# An antibody Fv against a Bosea phage tail fiber protein

The target is a phage tail fiber protein from Bosea sp. Root670, or possibly one domain of it: MANLTSYARKKLGDHLVGHAAWTMPSPVYLALFTADPGLSGSFAAEVAGGDYARVNISAALSDADPTSGLIVNSTIITFPTPSASWGVVSHVGLCDAAAAGNLLTRQPLSVARLISSGDPFMLLEGQIQFSFA

The starting Fv, numbered sequentially along each chain: VH: EVQLQESGPSLVKPSQTLSLTCSVTGDSITKFKNSWIRKFPGNKLEYMGYIVSRRGIDYHPSLKSRISITRDTSKNQYYLQLNSVTTEDTATYYCARSGNSYWGQGTSVTVSS VL: DIVLTQSPATLSVTPGDSVSLSCRASQSVYPLLHWYQQKSHESPRLLIKYANQLMSGIPSRFSGSGSGTDFTLSINSVETEDFGMYFCQQVYQLLSTFGGGTKLEIK

Modelled complex:
């Protein structure tokens, strides 16, 4: 289950009450973390090195369900093949940029996974979901 | 249970546009990769393209100049449009969803004068 | 394009025989390969998902193995309902590709 960061909460809140417009993030990227980035959206635990890069997932995400608002990854998401260990990946997050930028949401993986050199990290269809209650 | 059903003409003249509809029941199309696949005489399968979302659409490179895949989520339908058809487009056309777990029964389309 | 080469093109067997069907990819597709059965005038039926995951309702005599470029569909003790075409599909790329098929036929 995805949780909005403080950045996203403020942007969405101001937009919804008509105080400040929020420009749609485009494209959006998925980032991997070895610990929960938290409400503040810290990148301190983001994977680094080993040919790691965030993945543009704009084309992989469904539109929001017209009733529930649920968004899922409707396609497989494949990260670059690691050239060195990425550590134990426990969380993923939605970002508004390929590097730096802002973390919009974060969520735990259903199972944390050690990602070794040569071990491509993949999310199969439906393995990440976004819902906003 | 999810069901997919193709509909459209069985005969199309060369140079015209082939238009097919996939009607989906049992689940919403919004969450899935919705594909068109065709099978030529001789049992060769070709993945034509897909639609996931407003941002997720792509087509086989050989078809890119004349294909369009669209959807209407309020009707739970998605569509194939193939322009400028030739006899080489004669095939059975299937709609299929997500990991190709669900396929329609297929619709045979002949392109001839 | 990732090319999938299936062999043999035709396999003639008697019911009760055990068989293996091969699918080779021109580059690694990891375990992201599906196996389908298609009988005359029917839609393809997904047998094996992601190289080795047997679909619900498919008999346990079917199994899949492999990763990377070399994949095998095995049928232990072929039954008469198993005759037909078998296709592999790579799902590593979003625009996937299919193999040319193997026809399993009665000897």
């Amino acid at each position: 289950m995805a949780n909005l960061t403080s950045y996203a909460r403020k942007k969405l809140g101001d937009h919804l009450v008509g105080h400040a417009a929020w420009t749609m993030p485009s494209p959006v990227y998925l980032a991997l973390f070895t610990a929960d980035p938290g409400l503040s959206g810290s990148f301190a635990a983001e994977v680094a090195g080993g040919d790691y890069a965030r993945v543009n997932i704009s084309a992989a995400l469904s539109d929001a369900d017209p009733t529930s608002g649920l968004i899922v990854n409707s396609t497989i998401i494949t990260f670059p093949t690691p050239s060195a260990s990425w550590g134990v990946v426990s969380h993923v997050g939605l970002c508004d940029a390929a590097a730096a930028g802002n973390l919009l949401t974060r969520q735990p993986l259903s199972v944390a996974r050690l990602i070794s050199s040569g071990d491509p990290f993949m999310l199969l269809e439906g393995q990440i979901q976004f819902s906003f209650a | 249970e999810v069901q997919l059903q193709e509909s459209g003409p069985s005969l199309v003249k060369p140079s015209q546009t082939l238009s097919l509809t996939c009607s989906v029941t049992g689940d919403s199309i919004t969450k899935f990769k919705n594909s068109w696949i065709r099978k030529f005489p001789g049992n060769k399968l070709e993945y034509m393209g897909y639609i996931v979302s407003r941002r997720g659409i792509d087509y086989h490179p050989s078809l890119k100049s004349r294909i369009s895949i669209t959807r209407d989520t309020s009707k739970n339908q998605y569509y194939l449009q193939l322009n400028s058809v030739t006899t080489e487009d004669t095939a059975t056309y299937y709609c299929a969803r997500s990991g190709n777990s669900y396929w329609g029964q297929g619709t045979s389309v002949t392109v001839s004068s | 394009d990732i090319v999938l080469t299936q062999s043999p093109a035709t396999l003639s067997v008697t019911p009760g025989d055990s068989v293996s069907l091969s699918c080779r990819a021109s580059q690694s597709v990891y375990p992201l390969l599906h196996w389908y059965q298609q009988k005359s005038h029917e839609s393809p039926r997904l047998l094996i998902k992601y190289a080795n995951q047997l679909m619900s309702g498919i008999p346990s005599r079917f199994s899949g193995s492999g990763s990377g470029t070399d994949f095998t569909l095995s049928i232990n003790s072929v039954e008469t309902e198993d005759f037909g075409m078998y296709f592999c599909q790579q799902v590593y790329q979003l625009l996937s590709t299919f193999g040319g098929g193997t026809k399993l036929e009665i000897k």

All structures here are computed, and every verdict on binding comes from a prediction of the interface rather than a measurement.

## Heavy CDR-H2 and CDR-H1

Round 1 combines heavy V52→L, heavy R55→K and light Y30→G, and is flagged for a predicted loss of affinity. Heavy L52 keeps the valine's contact with target S74 and adds A60. But heavy K55 only grazes the target where arginine hydrogen-bonded to S26, and light G30 gives up the tyrosine's hydrogen bond to target T81 and its packing against P120 and M122. Those losses probably outweigh the added contact, and the parent sequence stays.

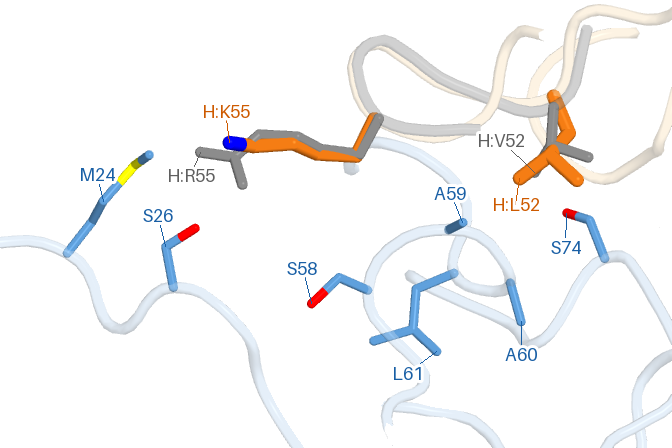
Heavy V52→L and R55→K near target S26, A60 and S74, with old side chains gray, new ones orange and target residues blue. The close-ups each come from a single predicted structure, whose polar contacts are dashed; the text counts only contacts that most of the models share.

Round 2 takes heavy V52→L alone, and predicted affinity comes out about level. The longer side chain touches target A60 and T75 as well as S74, to no evident benefit, so it is not kept. This points to the other two swaps for the loss in round 1.

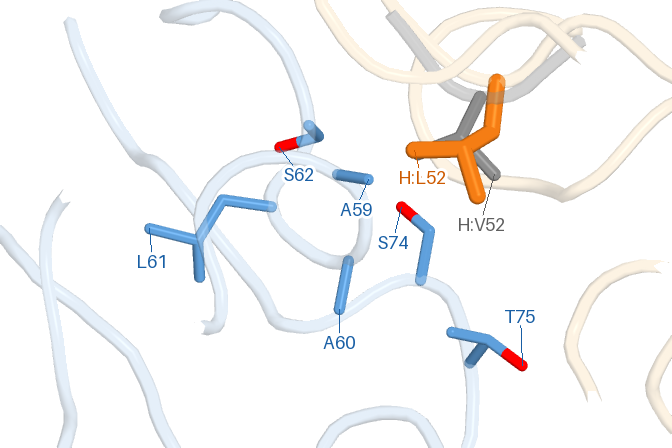
Heavy V52→L beside target A60, S74 and T75.

In round 3, heavy K31→L makes the modelled interaction stronger than the parent sequence's. Leucine keeps the backbone hydrogen bond to target S74 and the contact with V72, and also reaches L70. A nonpolar side chain plausibly suits these two aliphatic residues better than a charged one. Elsewhere, heavy T30 settles against target D63 and P66 and light Y92 against M122, while light Y30 loses its bond to T81. Heavy L31 joins the parent sequence.

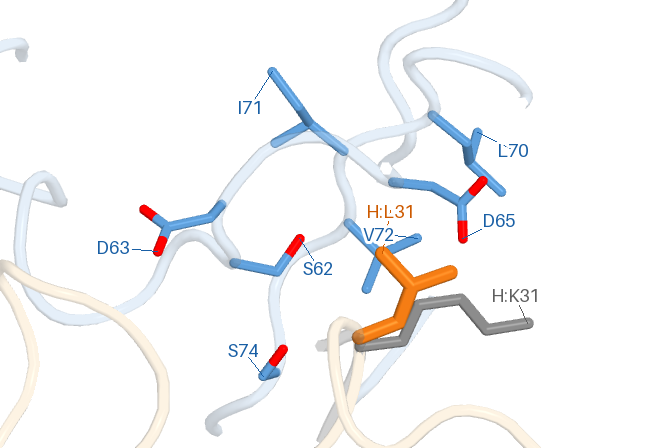
Heavy K31→L beside target L70, V72 and S74.

## The light-chain loops and heavy S53

Round 4, light L94→H in CDR-L3, registers as making little difference to predicted affinity. Histidine lies against target T75 as leucine did and adds a hydrogen bond to the I76 backbone, while heavy K33 also meets T75. The new bond may only repay the cost of taking a polar group out of water. The swap is dropped.

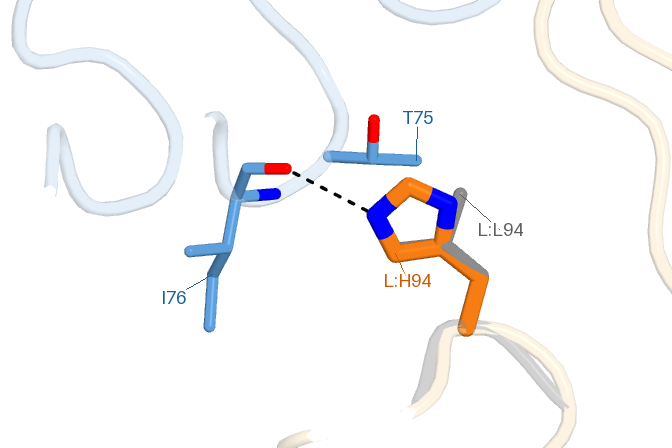
Light L94→H beside target T75 and I76.

Round 5 pairs heavy F32→Y with light P31→F, and the variant shows a predicted gain in affinity. Heavy position 32 only brushes target S74 with either ring. Light P31 had no consistent contact, whereas phenylalanine rests against target L124, which light Y50 also touches. Covering more of that leucine is a plausible explanation, though neither swap is tested alone. Both carry forward.

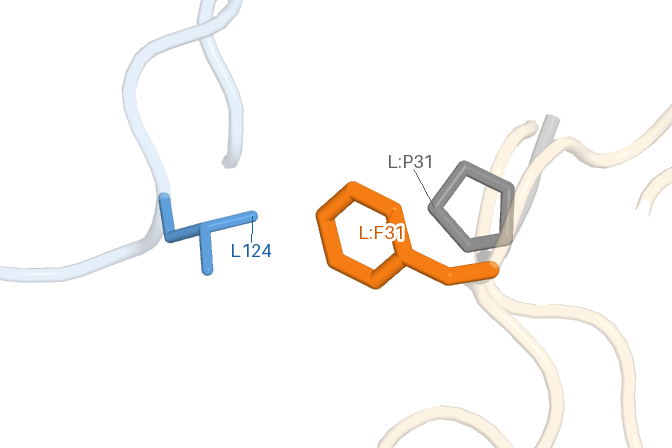
Light P31→F beside target L124.

In round 6, heavy S53→D, light Y30→I and light Y92→K leave the predicted interaction far weaker than the parent sequence's. The variant cannot be placed reliably, so we can reason only from what was there. Heavy S53 hydrogen-bonded to the target L61 backbone and lay against S62, and both tyrosines covered target M122. An aspartate near target D63 and a lysine beside methionine could each be costly. None is kept.

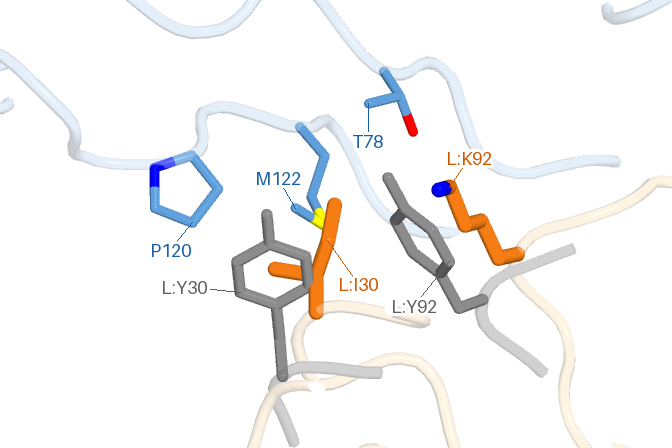
Light Y30→I and Y92→K, with target T78, P120 and M122.

Round 7 brings heavy S53→N with light L94→Q, and the prediction flags a loss of affinity. Light Q94 behaves much like the earlier histidine, touching target T75 and bonding to the I76 backbone. Heavy N53 keeps the bond to target L61 but loses S62, and neighboring heavy R54 loses both its backbone hydrogen bond and its salt bridge to target D63. That disturbance of CDR-H2 looks the likelier cause. The parent sequence stands.

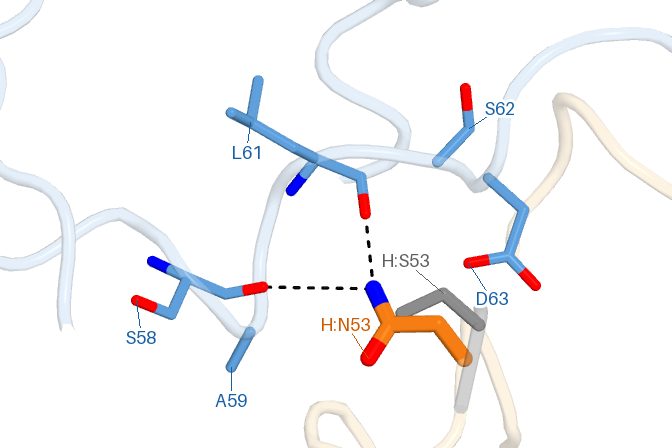
Heavy S53→N beside target L61, S62 and D63.

## Around target A59, A60 and T75

Round 8 combines heavy V52→L, heavy G99→Y and light L94→W, for a variant with higher predicted affinity. Heavy L52 again spans target A60, S74 and T75. In CDR-H3, where glycine hardly reached target E125, heavy Y99 lies against it and makes a backbone hydrogen bond. Light W94 keeps target T75, bonds to the I76 backbone and extends over A59 and A60, and heavy K33 gains a hydrogen bond to T75.

Tryptophan offers both a hydrogen-bond donor and a broad face for the alanines. Since heavy V52→L was neutral earlier, I suspect the two aromatics, but their shares cannot be separated. All three swaps enter the parent sequence.

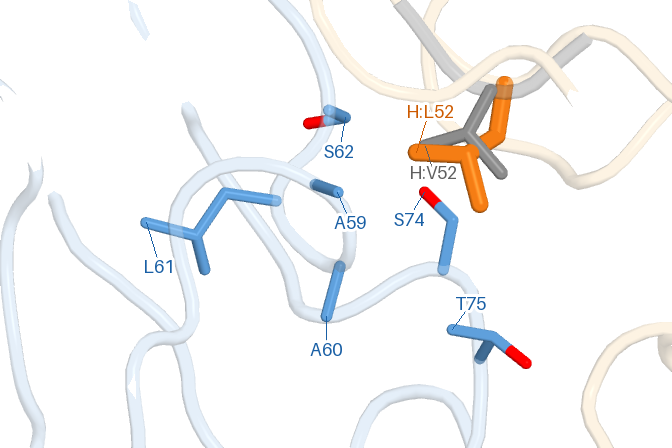
Heavy V52→L among target A59, A60, S74 and T75.

In round 9, heavy L52→Y weakens the modelled interaction relative to that new parent sequence. Tyrosine retains all the leucine's partners, adds target A59 and L61, and hydrogen-bonds to the A59 backbone. The contacts do not explain the loss, though the ring may crowd a site shared with light W94. Leucine stays.

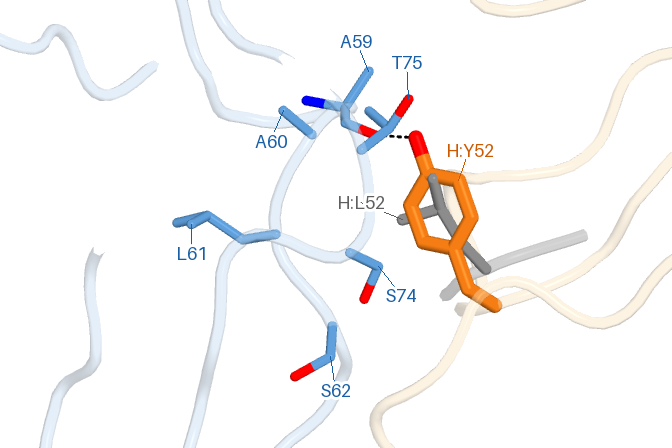
Heavy L52→Y among target A59, A60, L61, S74 and T75.

## CDR-H2 and the light-chain aromatics

Round 10, heavy R55→D with light Y50→F, is flagged for a large predicted loss of affinity. No dependable binding geometry emerges. Heavy R55 had hydrogen-bonded to target S26, and aspartate is much shorter and oppositely charged. Phenylalanine keeps the ring that light Y50 laid against target L124, so the heavy swap is the more natural suspect, though it is not isolated. Both are discarded.

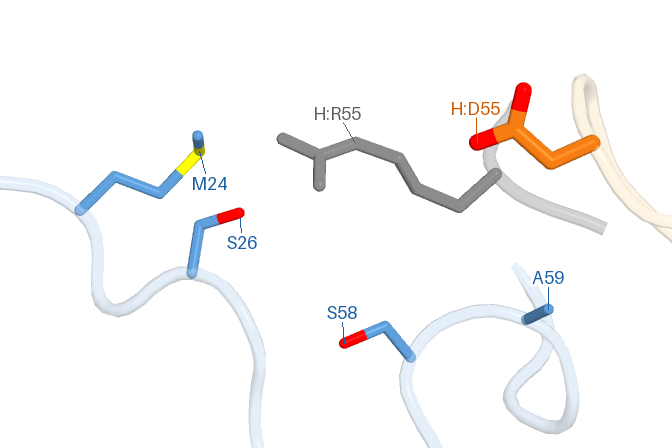
Heavy R55→D, with target M24, S26, S58 and A59.

Round 11 introduces heavy S53→Y and light Y92→F, and the variant's predicted affinity falls sharply. Light F92 still covers target M122. Heavy Y53, however, leaves target L61 and S62 for A59. The bonds from heavy R54 to target D63 and heavy K33 to T75 disappear, as does the contact between heavy L52 and target A60. The ring probably cannot fit where serine sat, and neither swap is kept.

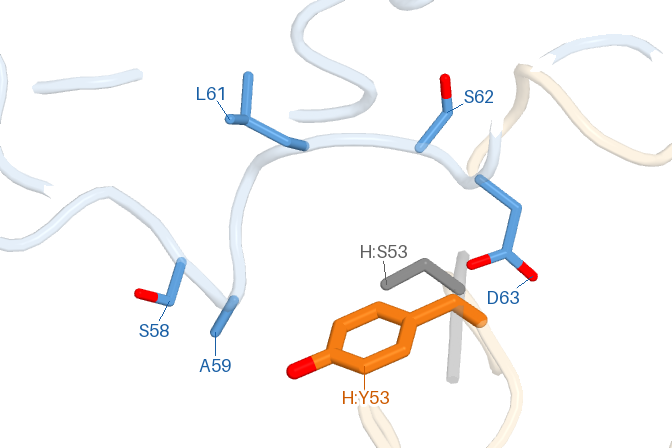
Heavy S53→Y near target A59, L61, S62 and D63.

In round 12, heavy L52→T, heavy Y99→R and light Y92→H give a weaker predicted interaction than the parent sequence. Heavy T52 bonds to the target A59 backbone and keeps S74, but loses A60 and T75. Heavy R99 reproduces the tyrosine's contacts with target E125 without forming a salt bridge. Light H92 leaves target M122 and only skims T78, and heavy K33 loses its bond to T75. Reduced nonpolar coverage may be responsible. The parent sequence is unchanged.

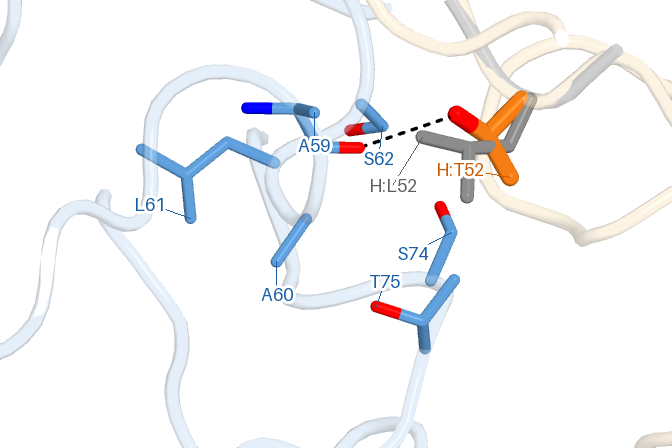
Heavy L52→T beside target A59, A60, S74 and T75.

## Heavy positions 31, 52 and 56

Round 13, heavy L31→F, registers as roughly neutral for predicted affinity. Both side chains lie against target D65, L70 and V72, and the backbone bond to S74 persists. The patch seems to accept either hydrophobe without rewarding extra size, so leucine remains.

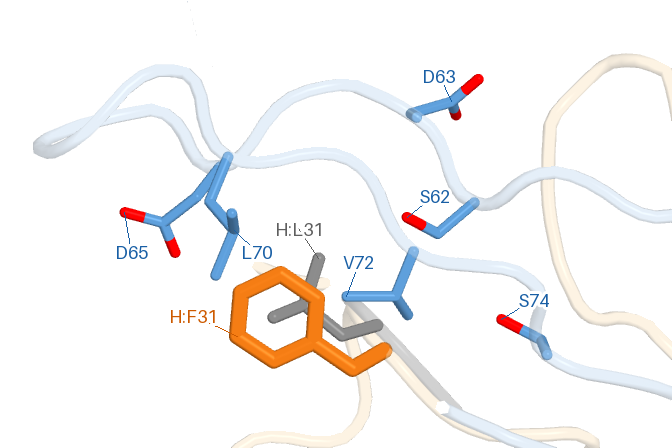
Heavy L31→F beside target D65, L70, V72 and S74.

Round 14 combines heavy L52→F, heavy G56→R and light L32→F, and the variant suffers a large predicted loss of affinity. Its placement on the target is uncertain. Previously, heavy L52 fitted against target A60, S74 and T75, heavy G56 just brushed A59, and light L32 lay against I76 and M122. Every swap adds bulk, so crowding is plausible, but none can be singled out. None is carried forward.

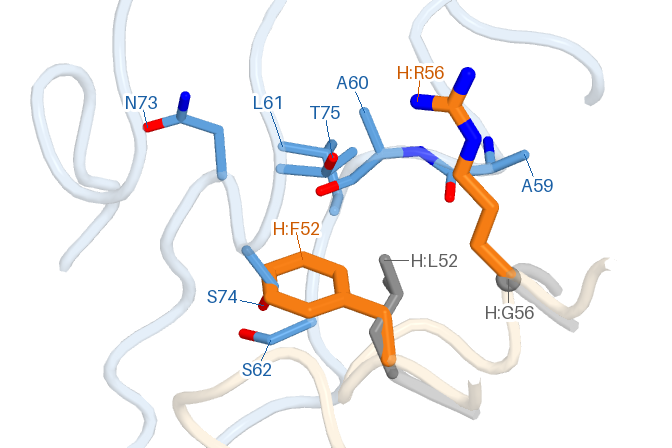
Heavy L52→F and G56→R laid onto the parent sequence's pose, near target A59, A60, S74 and T75.

## What the target asks of a binder

The best design comes from round 8 and carries heavy K31→L, F32→Y, V52→L and G99→Y with light P31→F and L94→W. Its interface is confidently modelled, and it is predicted to bind far better than the start.

Its sequence: VH: EVQLQESGPSLVKPSQTLSLTCSVTGDSITLYKNSWIRKFPGNKLEYMGYILSRRGIDYHPSLKSRISITRDTSKNQYYLQLNSVTTEDTATYYCARSYNSYWGQGTSVTVSS VL: DIVLTQSPATLSVTPGDSVSLSCRASQSVYFLLHWYQQKSHESPRLLIKYANQLMSGIPSRFSGSGSGTDFTLSINSVETEDFGMYFCQQVYQWLSTFGGGTKLEIK

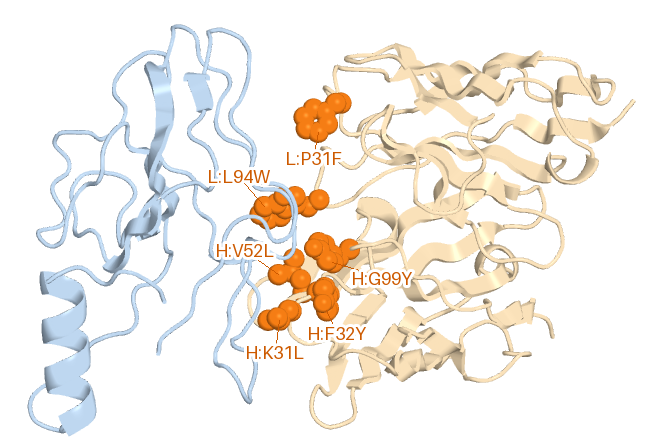
The whole final complex, with the target pale blue, the binder pale orange and side chains that differ from the start as orange spheres.

The predictions favor nonpolar cover over the target's hydrophobic patches. The clearest case is leucine or phenylalanine at heavy 31, against target L70 and V72. Light Y30, L32 and Y92 surround target M122, and light F31 and Y50 cover L124. Light W94 over target A59, A60 and T75, and heavy Y99 against E125, belong to the favored design, although each arrived alongside other swaps.

In CDR-H2, the predictions favor a medium aliphatic residue at heavy 52, a small serine at 53 against the target L61 backbone, and arginine at 55 reaching target S26. Target D63 is held by the heavy R54 backbone and a salt bridge from framework heavy R71, while heavy K33 and S98 hydrogen-bond to target T75 and E125 respectively.

They argue against rings at heavy 52 and, on evidence from combined swaps only, against replacing heavy S53 or R55 or stripping the aromatics around target M122. An extra hydrogen bond or contact does not by itself mean better predicted binding.